Mutational analysis of a nanobody designed against triosephosphate isomerase

The target is a bacterial triosephosphate isomerase, with the sequence: MRRPLLVANWKMHKDRGEARVYADALRDALTDPELGAGEIVIAPPFTALETLAAALVGSPIALGAQDVSPEAEGAHTGEVSAPMLADLGCKYCIVGHSERRGQHGETSAQVSAKAGALLKAGLRPILCVGETQAQRAAGKTAEIVAEQLQVSLPRIDPPAAGNLVVAYEPIWAIGTGVTATPEQAQEVHALLRKHLRTVFGAEAEKVRLQYGGSVGPGNIQALMSQPDIDGALIGNASLTPETFGQIIANSYLENTSP

The starting nanobody, numbered sequentially along its chain, is: QVQLQESGGGLVQAGGSLRLSCAASGRVSRAIIMGWFRQAPGKEREFVTAIAMAFDASNYADSVKGRFTISRDNAKNTAYLQMNSLKPEDTAVYYCAGKSLGTRRGMSNYRYWGQGTQVTVSS

A model of the two together, with the target as the first chain:
């Protein structure tokens, strides 16, 4: 079975002091790393990475970044490289997030280069794909997410496929309170798994697939009961340790119905 | 090492109420999920309810929703199960169980178990 992965994508929230308070609260609640079967990640703005790295020492909570340069170093003013993130102790990094694709013109080819740089530095890319509302209404979801995945994938030898995470972001469901049903999300997750099998064969079963639409305490259990939903990339509901903790808890509580 | 001790079982008429307690002792982590399973005669043990003690997050089997409420007292490392509107089909041995948060779902993944307390609901 794949290890569950829950990622708090803070987006552009929190200064260093707020990050430390949050980290202390969540760390104190998650004190048994030897018994956990899943992974919990916080992805803060770059400005809070070092503060979180220090606050999370000795805890099962991993650090992630929200973006990366495809370049290892050089004249790239304002960018942060994968080796810099590795030096800070990051284990994960989000690439190709819908906000970057939409607001910054990030292409699937650029996402592929970023993911490759992360893998070379020993980090795990969280590679985001997803269709717009218009594309879904036109019946194009399967075509769009498959193309995005195909072009965004970096070169990975099949035995290393488990170092890749893919997040499905139905763009119409991000931050809106409107979200895919578990069945709708699973349909696309199963499609993504199928495409990964064409690349990695049986090793595709190691790739964790996250749902990145609107996720909260009330829907995480039903989502993660689906066979190809291995966790979530969580935005607004991750901004307090209480609500994120409830999402974590509900992902491990027993199913409520057969 | 965690030890769980249930209390509060007994005999009650249909429509009545009972409150069960489960006290955890030993090296109790705040990252514990505590829950209740039950086993009626001739039936398999089944999930009733659980609570994540650190986050006060809980869920319920459909058969008990609206009638049963789980709550916690972290100062006492105790979970409570308030059982209202009891029915004869609620008759069972009720077991408190515990697992670390982050442990996969499934009864077999609960590491700590109480001895059980009998609840009998007469018609």
């Amino acid at each position: 079975m794949r290890r569950p992965l829950l990622v708090a994508n803070w987006k552009m929230h929190k200064d260093r002091g707020e990050a430390r308070v949050y980290a202390d609260a969540l760390r104190d609640a998650l004190t048994d790393p030897e018994l956990g079967a899943g992974e919990i990640v916080i992805a803060p703005p770059f400005t809070a990475l070092e503060t979180l790295a220090a606050a999370l020492v000795g805890s099962p909570i991993a650090l992630g970044a929200q973006d990366v340069s495809p370049e290892a170093e050089g004249a790239h003013t304002g960018e942060v490289s994968a080796p810099m993130l590795a030096d800070l102790g990051c284990k994960y990094c989000i690439v190709g997030h819908s906000e970057r694709r939409g607001q910054h013109g990030e292409t699937s080819a650029q996402v592929s280069a970023k993911a490759g740089a992360l893998l070379k530095a020993g980090l795990r890319p969280i590679l985001c794909v997803g269709e717009t509302q218009a594309q879904r209404a036109a019946g194009k979801t399967a075509e769009i997410v498959a193309e995005q995945l195909q072009v965004s994938l970096p070169r990975i030898d099949p035995p290393a496929a488990g170092n890749l995470v893919v997040a499905y972001e139905p763009i119409w469901a991000i931050g809106t309170g409107v979200t895919a049903t578990p069945e709708q999300a699973q349909e696309v997750h199963a499609l993504l798994r199928k495409h990964l099998r064409t690349v990695f064969g049986a090793e595709a079963e190691k790739v964790r697939l996250q749902y990145g639409g609107s996720v909260g305490p009330g829907n995480i259990q039903a989502l993660m009961s689906q066979p190809d939903i291995d966790g979530a990339l969580i935005g607004n509901a991750s901004l307090t340790p209480e609500t994120f903790g409830q999402i974590i808890a509900n992902s491990y509580l027993e199913n409520t119905s057969p | 090492q965690v030890q769980l001790q249930e209390s509060g079982g007994g005999l009650v008429q249909a429509g009545g109420s009972l409150r069960l307690s489960c006290a955890a002792s030993g090296r109790v982590s705040r990252a514990i999920i505590m829950g209740w399973f039950r086993q009626a005669p001739g039936k398999e043990r089944e999930f009733v309810t659980a609570i994540a003690m650190a986050f006060d997050a809980s869920n319920y089997a459909d058969s008990v929703k609206g009638r049963f409420t789980i709550s916690r007292d972290n100062a006492k490392n105790t979970a409570y199960l308030q059982m209202n509107s009891l029915k004869p089909e609620d008759t069972a041995v009720y077991y408190c169980a515990g697992k670390s948060l982050g442990t996969r779902r499934g009864m077999s993944n609960y590491r700590y178990w109480g001895q059980g307390t009998q609840v009998t609901v007469s018609s």

All structures and binding outcomes described here are computational predictions rather than measurements.

The first trial introduces S58P in CDR2 and is expected to reduce affinity. Ser58 only grazes the target's Leu253, and proline adds no more than a light touch on Asn250. Elsewhere, the nanobody gains hydrogen bonds to Gln221 and Asp32 but loses packing on Thr256 and Ile248 and a hydrogen bond to Met1. Proline restricts the backbone, which may shift the binding loops unfavorably. The starting design remains the parent sequence.

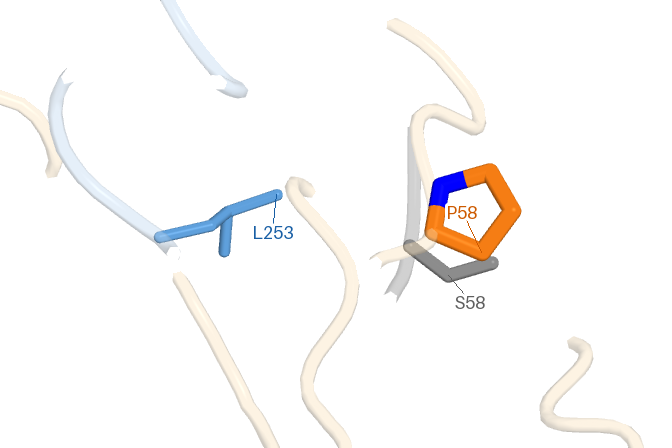
S58P beside the target's Leu253, with the old side chain in gray, the new one in orange and target residues in blue. In every panel, a dashed line is a polar contact in that particular model; the text follows the consensus of the predictions, so the two can differ.

In the second trial, the CDR3 mutation R105K is predicted to stabilize the complex. Arg105 packs against the target's Gln221 and the stretch from Tyr252 to Asn255, and hydrogen bonds to Ser225, Asn255 and the backbone of Asn250, Ser251 and Leu253. Lysine keeps only the packing from Tyr252 to Glu254 and the bond to Asn255. The nanobody's Asp62 gains a hydrogen bond to Ser257, while its Arg104 loses one to Met1. These contacts do not readily explain the gain, although arginine's bulky end may be costly to accommodate. R105K enters the parent sequence.

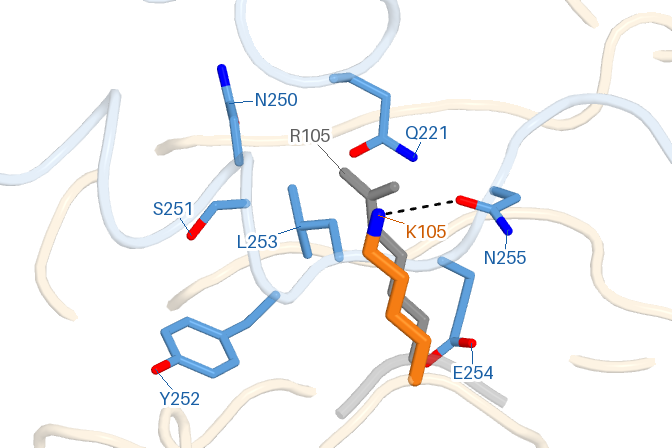
R105K with the target's Gln221 and the segment from Asn250 to Asn255.

S29G, the CDR1 mutation of the third trial, is expected to leave affinity essentially unchanged. Neither serine nor glycine makes a lasting contact with the target, so removing the hydroxyl-bearing side chain appears to cost little. Ser29 is retained.

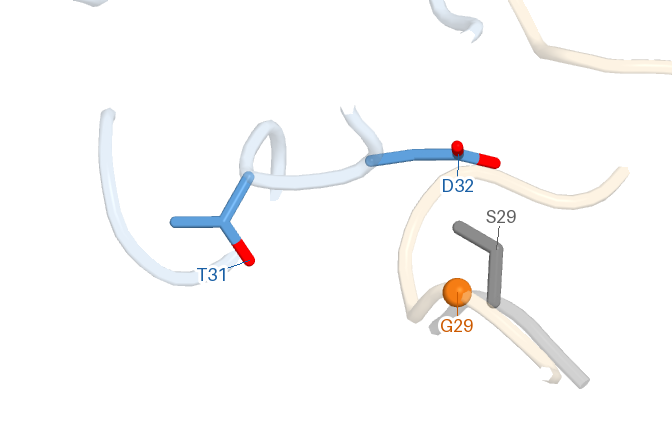
S29G with the target's Thr31 and Asp32.

The fourth trial makes K105T, which is expected to enhance affinity. Threonine gives up lysine's packing on the target's Leu253 and its hydrogen bond to Asn255, but still rests against Tyr252 and Glu254. Further along CDR3, Leu101 and Gly102 form new backbone-to-backbone hydrogen bonds with the target's Gly36 and Gly38, respectively, and Phe55 in CDR2 reaches Ile248. Ala57 loses its contact with Gln246, and Asp62 its bonds to Thr256 and Ser257. The progression from arginine through lysine to threonine suggests that a smaller residue here lets CDR3 settle against the target's backbone. Thr105 is carried forward.

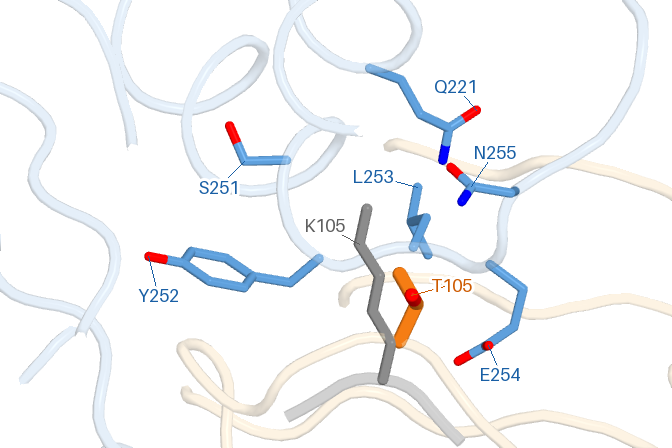
K105T with the target's Gln221 and the segment from Ser251 to Asn255.

In the fifth trial, N59Y in CDR2 is predicted to destabilize the complex severely. Asn59 packs on the target's Leu253 and Thr256 and hydrogen bonds to the backbone of Glu254, a role suited to a short amide. The tyrosine variant yields no reliable bound structure, so its contacts cannot be described. A plausible inference is that the ring is too large for this space and cannot reproduce the bond. The parent sequence keeps Asn59.

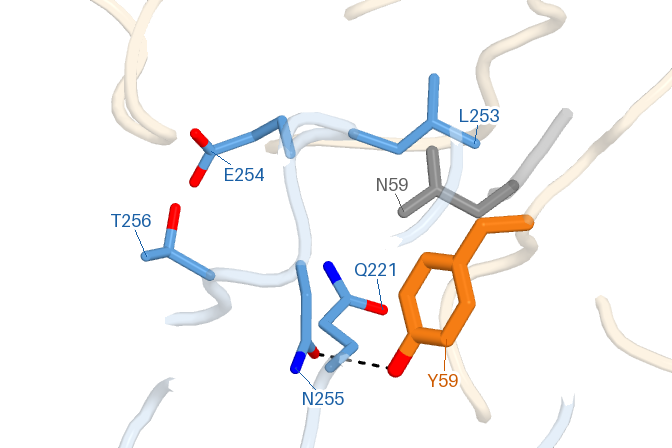
N59Y with the target's Gln221 and the segment from Leu253 to Thr256.

For the sixth trial, T103L in CDR3, a large reduction in affinity is expected. Thr103 lies lightly against the target's Gly36 and Tyr252, whereas leucine packs on Gly36. With that closer contact, the backbone hydrogen bond from the nanobody's Leu101 to Gly36 disappears, as does the packing of Thr105 on Tyr252 and of Phe55 on Ile248. The larger side chain may push the loop out of position, and the mutation is discarded.

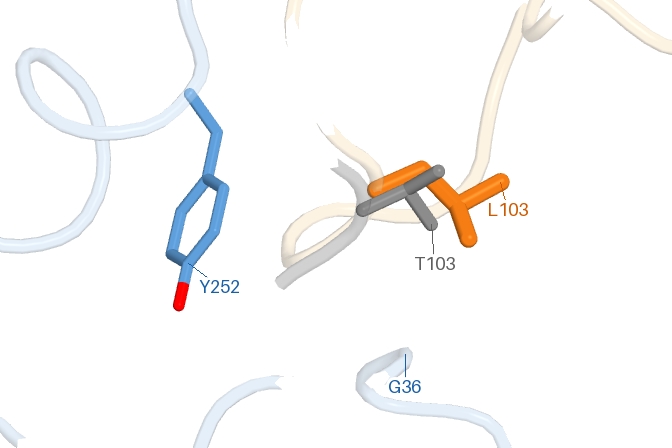
T103L with the target's Gly36 and Tyr252.

The seventh trial places S100G in CDR3 and is predicted to destabilize the complex markedly. Ser100 makes only glancing contact with the target's Glu34, Leu35 and Gly36, and glycine merely brushes Glu34. The nanobody's Leu101 gains packing on Ala249, but Gly102 loses its backbone bond with Gly38 and Phe55 loses Ile248. Since serine touches the target so lightly, the penalty may arise from the added flexibility of glycine in a segment that binds through its backbone. Ser100 stays.

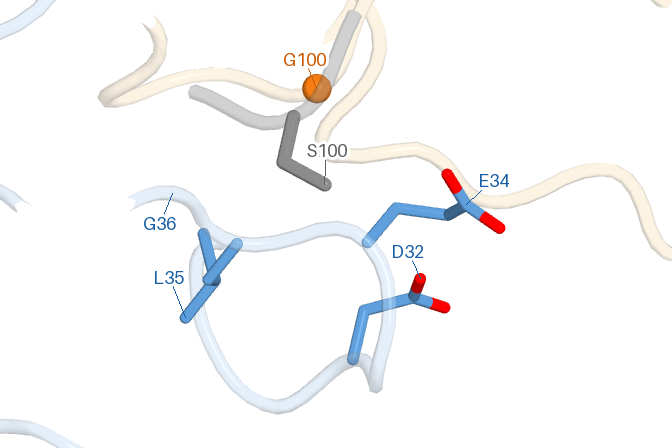
S100G with the target's Asp32, Glu34, Leu35 and Gly36.

Little change in affinity is expected from Y112L, the CDR3 mutation of the eighth trial. Neither residue engages the target persistently, and the only new contact is between the nanobody's Arg104 and the target's Met1. The aromatic ring seems dispensable in this background, but leucine offers no advantage and is not adopted.

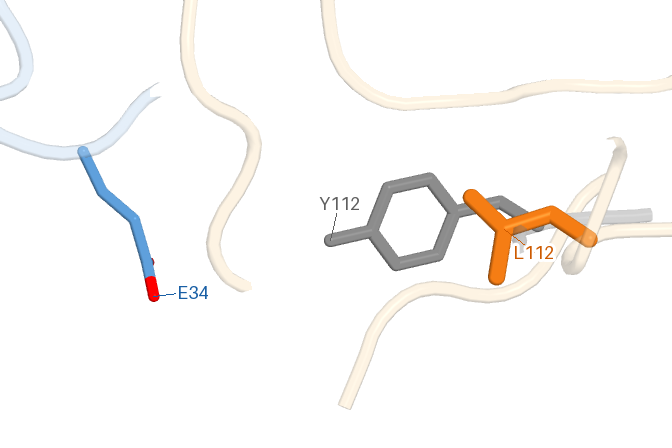
Y112L with the target's Glu34.

The ninth trial, A54G in CDR2, is predicted neither to stabilize nor to destabilize the complex appreciably. Ala54 packs on Ala29 in a target helix, and removing its methyl group leaves only a faint contact, while the nanobody's Arg104 again picks up Met1. This small hydrophobic contact appears to contribute little. The parent sequence is unchanged.

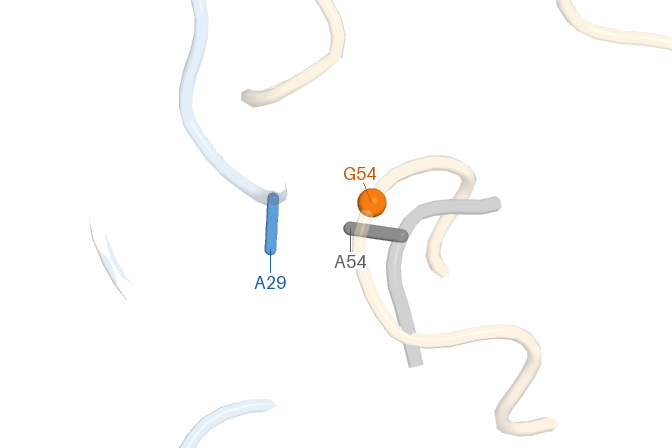
A54G with the target's Ala29.

G106A in CDR3, tested in the tenth trial, is expected to reduce affinity sharply. Gly106 hydrogen bonds through its backbone to the target's Glu254, which also interacts with the nanobody's Lys99 and Tyr110. No dependable binding pose emerges for the alanine variant, so the cause is uncertain. There may be no room for even a methyl group, or the loop may need a backbone conformation that only glycine readily adopts. Gly106 is kept.

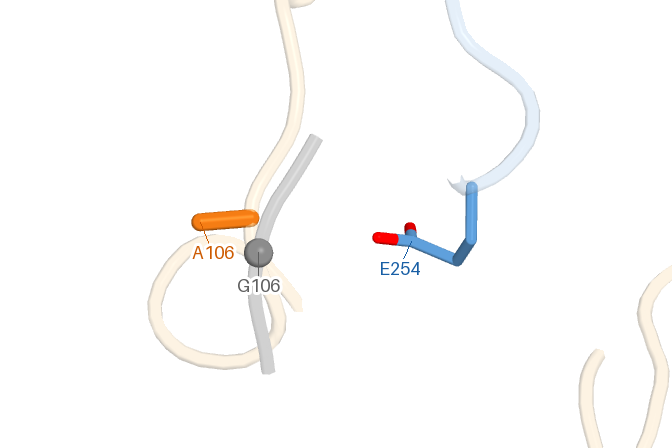
G106A with the target's Glu254, shown with the variant superimposed on the pose of the parent sequence.

The eleventh trial substitutes N59W, and the complex is predicted to be greatly destabilized. As with tyrosine, the variant cannot be placed on the target with confidence. Both results suggest that a bulky aromatic group is a poor replacement for an amide that fits between the target's Leu253 and Thr256 and bonds to the Glu254 backbone. Asparagine again remains.

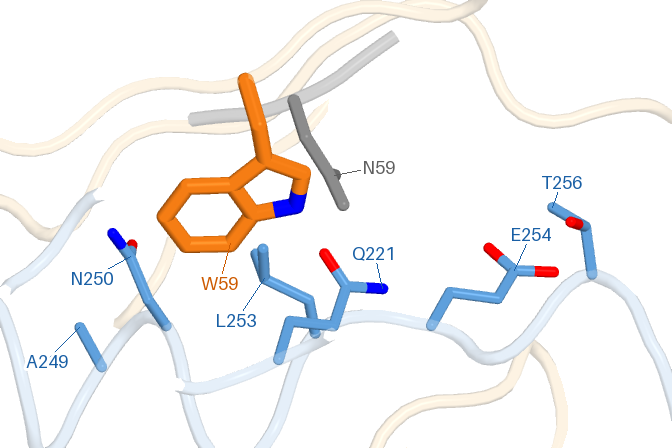
N59W with the target's Gln221, Ala249, Asn250, Leu253, Glu254 and Thr256.

In the twelfth trial, the CDR1 mutation I33F is expected to reduce affinity substantially. Ile33 packs on the target's Tyr252 and Leu253, and phenylalanine keeps both while extending to Ala249. However, the nanobody's Ala52 loses its own contact with Ala249, Phe55 loses Ile248, and Gly102 no longer bonds to Gly38. Although the patch is hydrophobic, the ring probably crowds it and displaces the neighboring loops. Ile33 is retained.

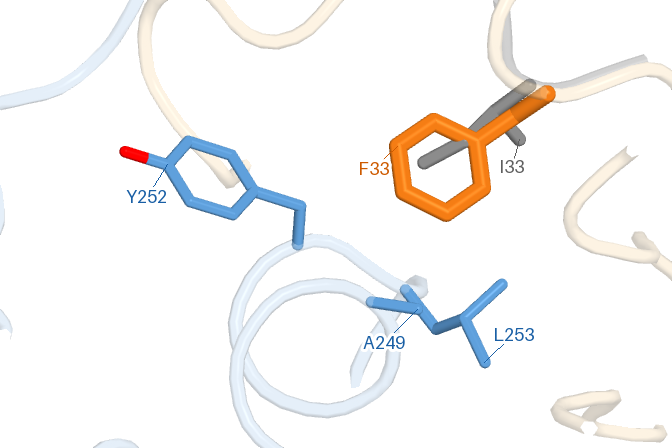
I33F with the target's Ala249, Tyr252 and Leu253.

With S100N, in the thirteenth trial, affinity is expected to stay about the same. Asparagine replaces serine's light contacts with a hydrogen bond to the backbone of the target's Glu34, and the nanobody's Arg104 packs on Met1. The new bond brings no clear benefit. Taken with the glycine result, this suggests that position 100 needs a side chain but tolerates more than one small polar residue. The parent sequence keeps serine.

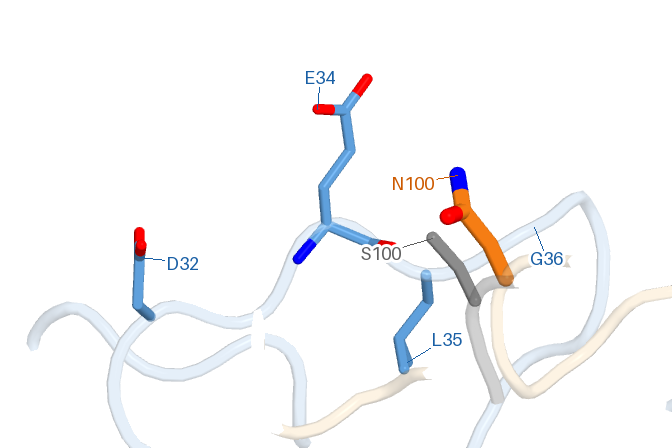
S100N with the target's Asp32, Glu34, Leu35 and Gly36.

The fourteenth trial introduces G102L in CDR3 and is predicted to stabilize the complex. Gly102 binds only through backbone hydrogen bonds with the target's Ala37 and Gly38. Leucine preserves these and adds packing on Leu35, Gly36, Gly38, Ile40 and Tyr252, apparently filling a largely hydrophobic space that glycine leaves empty. The nanobody also gains hydrogen bonds from the Asp56 backbone to Gln246 and from Ser100 to Asp32, along with packing of Arg104 on Met1. Ala52 loses Ala249 and Phe55 loses Ile248, as with I33F, so those losses alone need not lower predicted affinity. Leu102 is adopted.

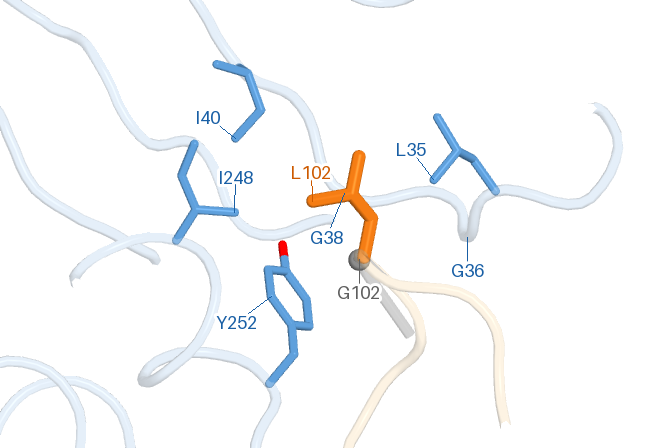
G102L with the target's Leu35, Gly36, Gly38, Ile40, Ile248 and Tyr252.

The best design overall therefore differs from the start by G102L and R105T. It has a confidently modelled interface and is predicted to bind far more strongly than the starting nanobody. Its sequence is: QVQLQESGGGLVQAGGSLRLSCAASGRVSRAIIMGWFRQAPGKEREFVTAIAMAFDASNYADSVKGRFTISRDNAKNTAYLQMNSLKPEDTAVYYCAGKSLLTRTGMSNYRYWGQGTQVTVSS

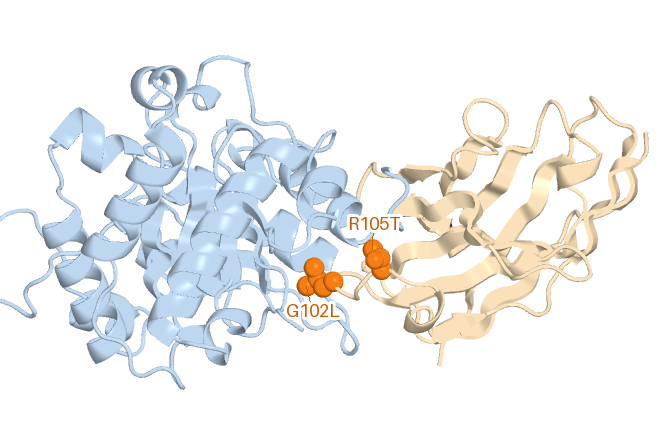
The final complex, with the target in pale blue, the nanobody in pale orange and the side chains that differ from the start as orange spheres.

Against this target, the predictions favor a binder that combines well-fitted hydrophobic packing with backbone hydrogen bonds. The nanobody's Phe55 and Leu101 cover the helical surface around the target's Leu30, Ile248 and Ala249, while Ile33 supplies an aliphatic contact with Tyr252 and Leu253. The backbone of Leu101 and Leu102 pairs with the target loop from Gly36 to Gly38, and the Leu102 side chain reaches Leu35, Ile40 and Tyr252. The target's Glu254 is the polar center, met by a salt bridge from Lys99 and hydrogen bonds from Asn59, Gly106 and Tyr110. Of these residues, Phe55, Lys99, Leu101 and Tyr110 are not varied, so their importance is inferred from contacts alone.

Within the nanobody, the predictions favor leucine at position 102, a compact threonine at 103 and 105, a small polar residue at 100, asparagine at 59 and glycine at 106. They disfavor aromatic rings at 33 and 59, proline at 58, glycine at 100, leucine at 103, alanine at 106 and long basic side chains at 105. Positions 29, 54 and 112 tolerate the substitutions tried, although Ser29 and Tyr112 do hydrogen bond to the target's Asp32 and Glu34, respectively, in the final complex. Added bulk appears to improve predicted binding only where it fills available space and preserves the backbone pairing of CDR3.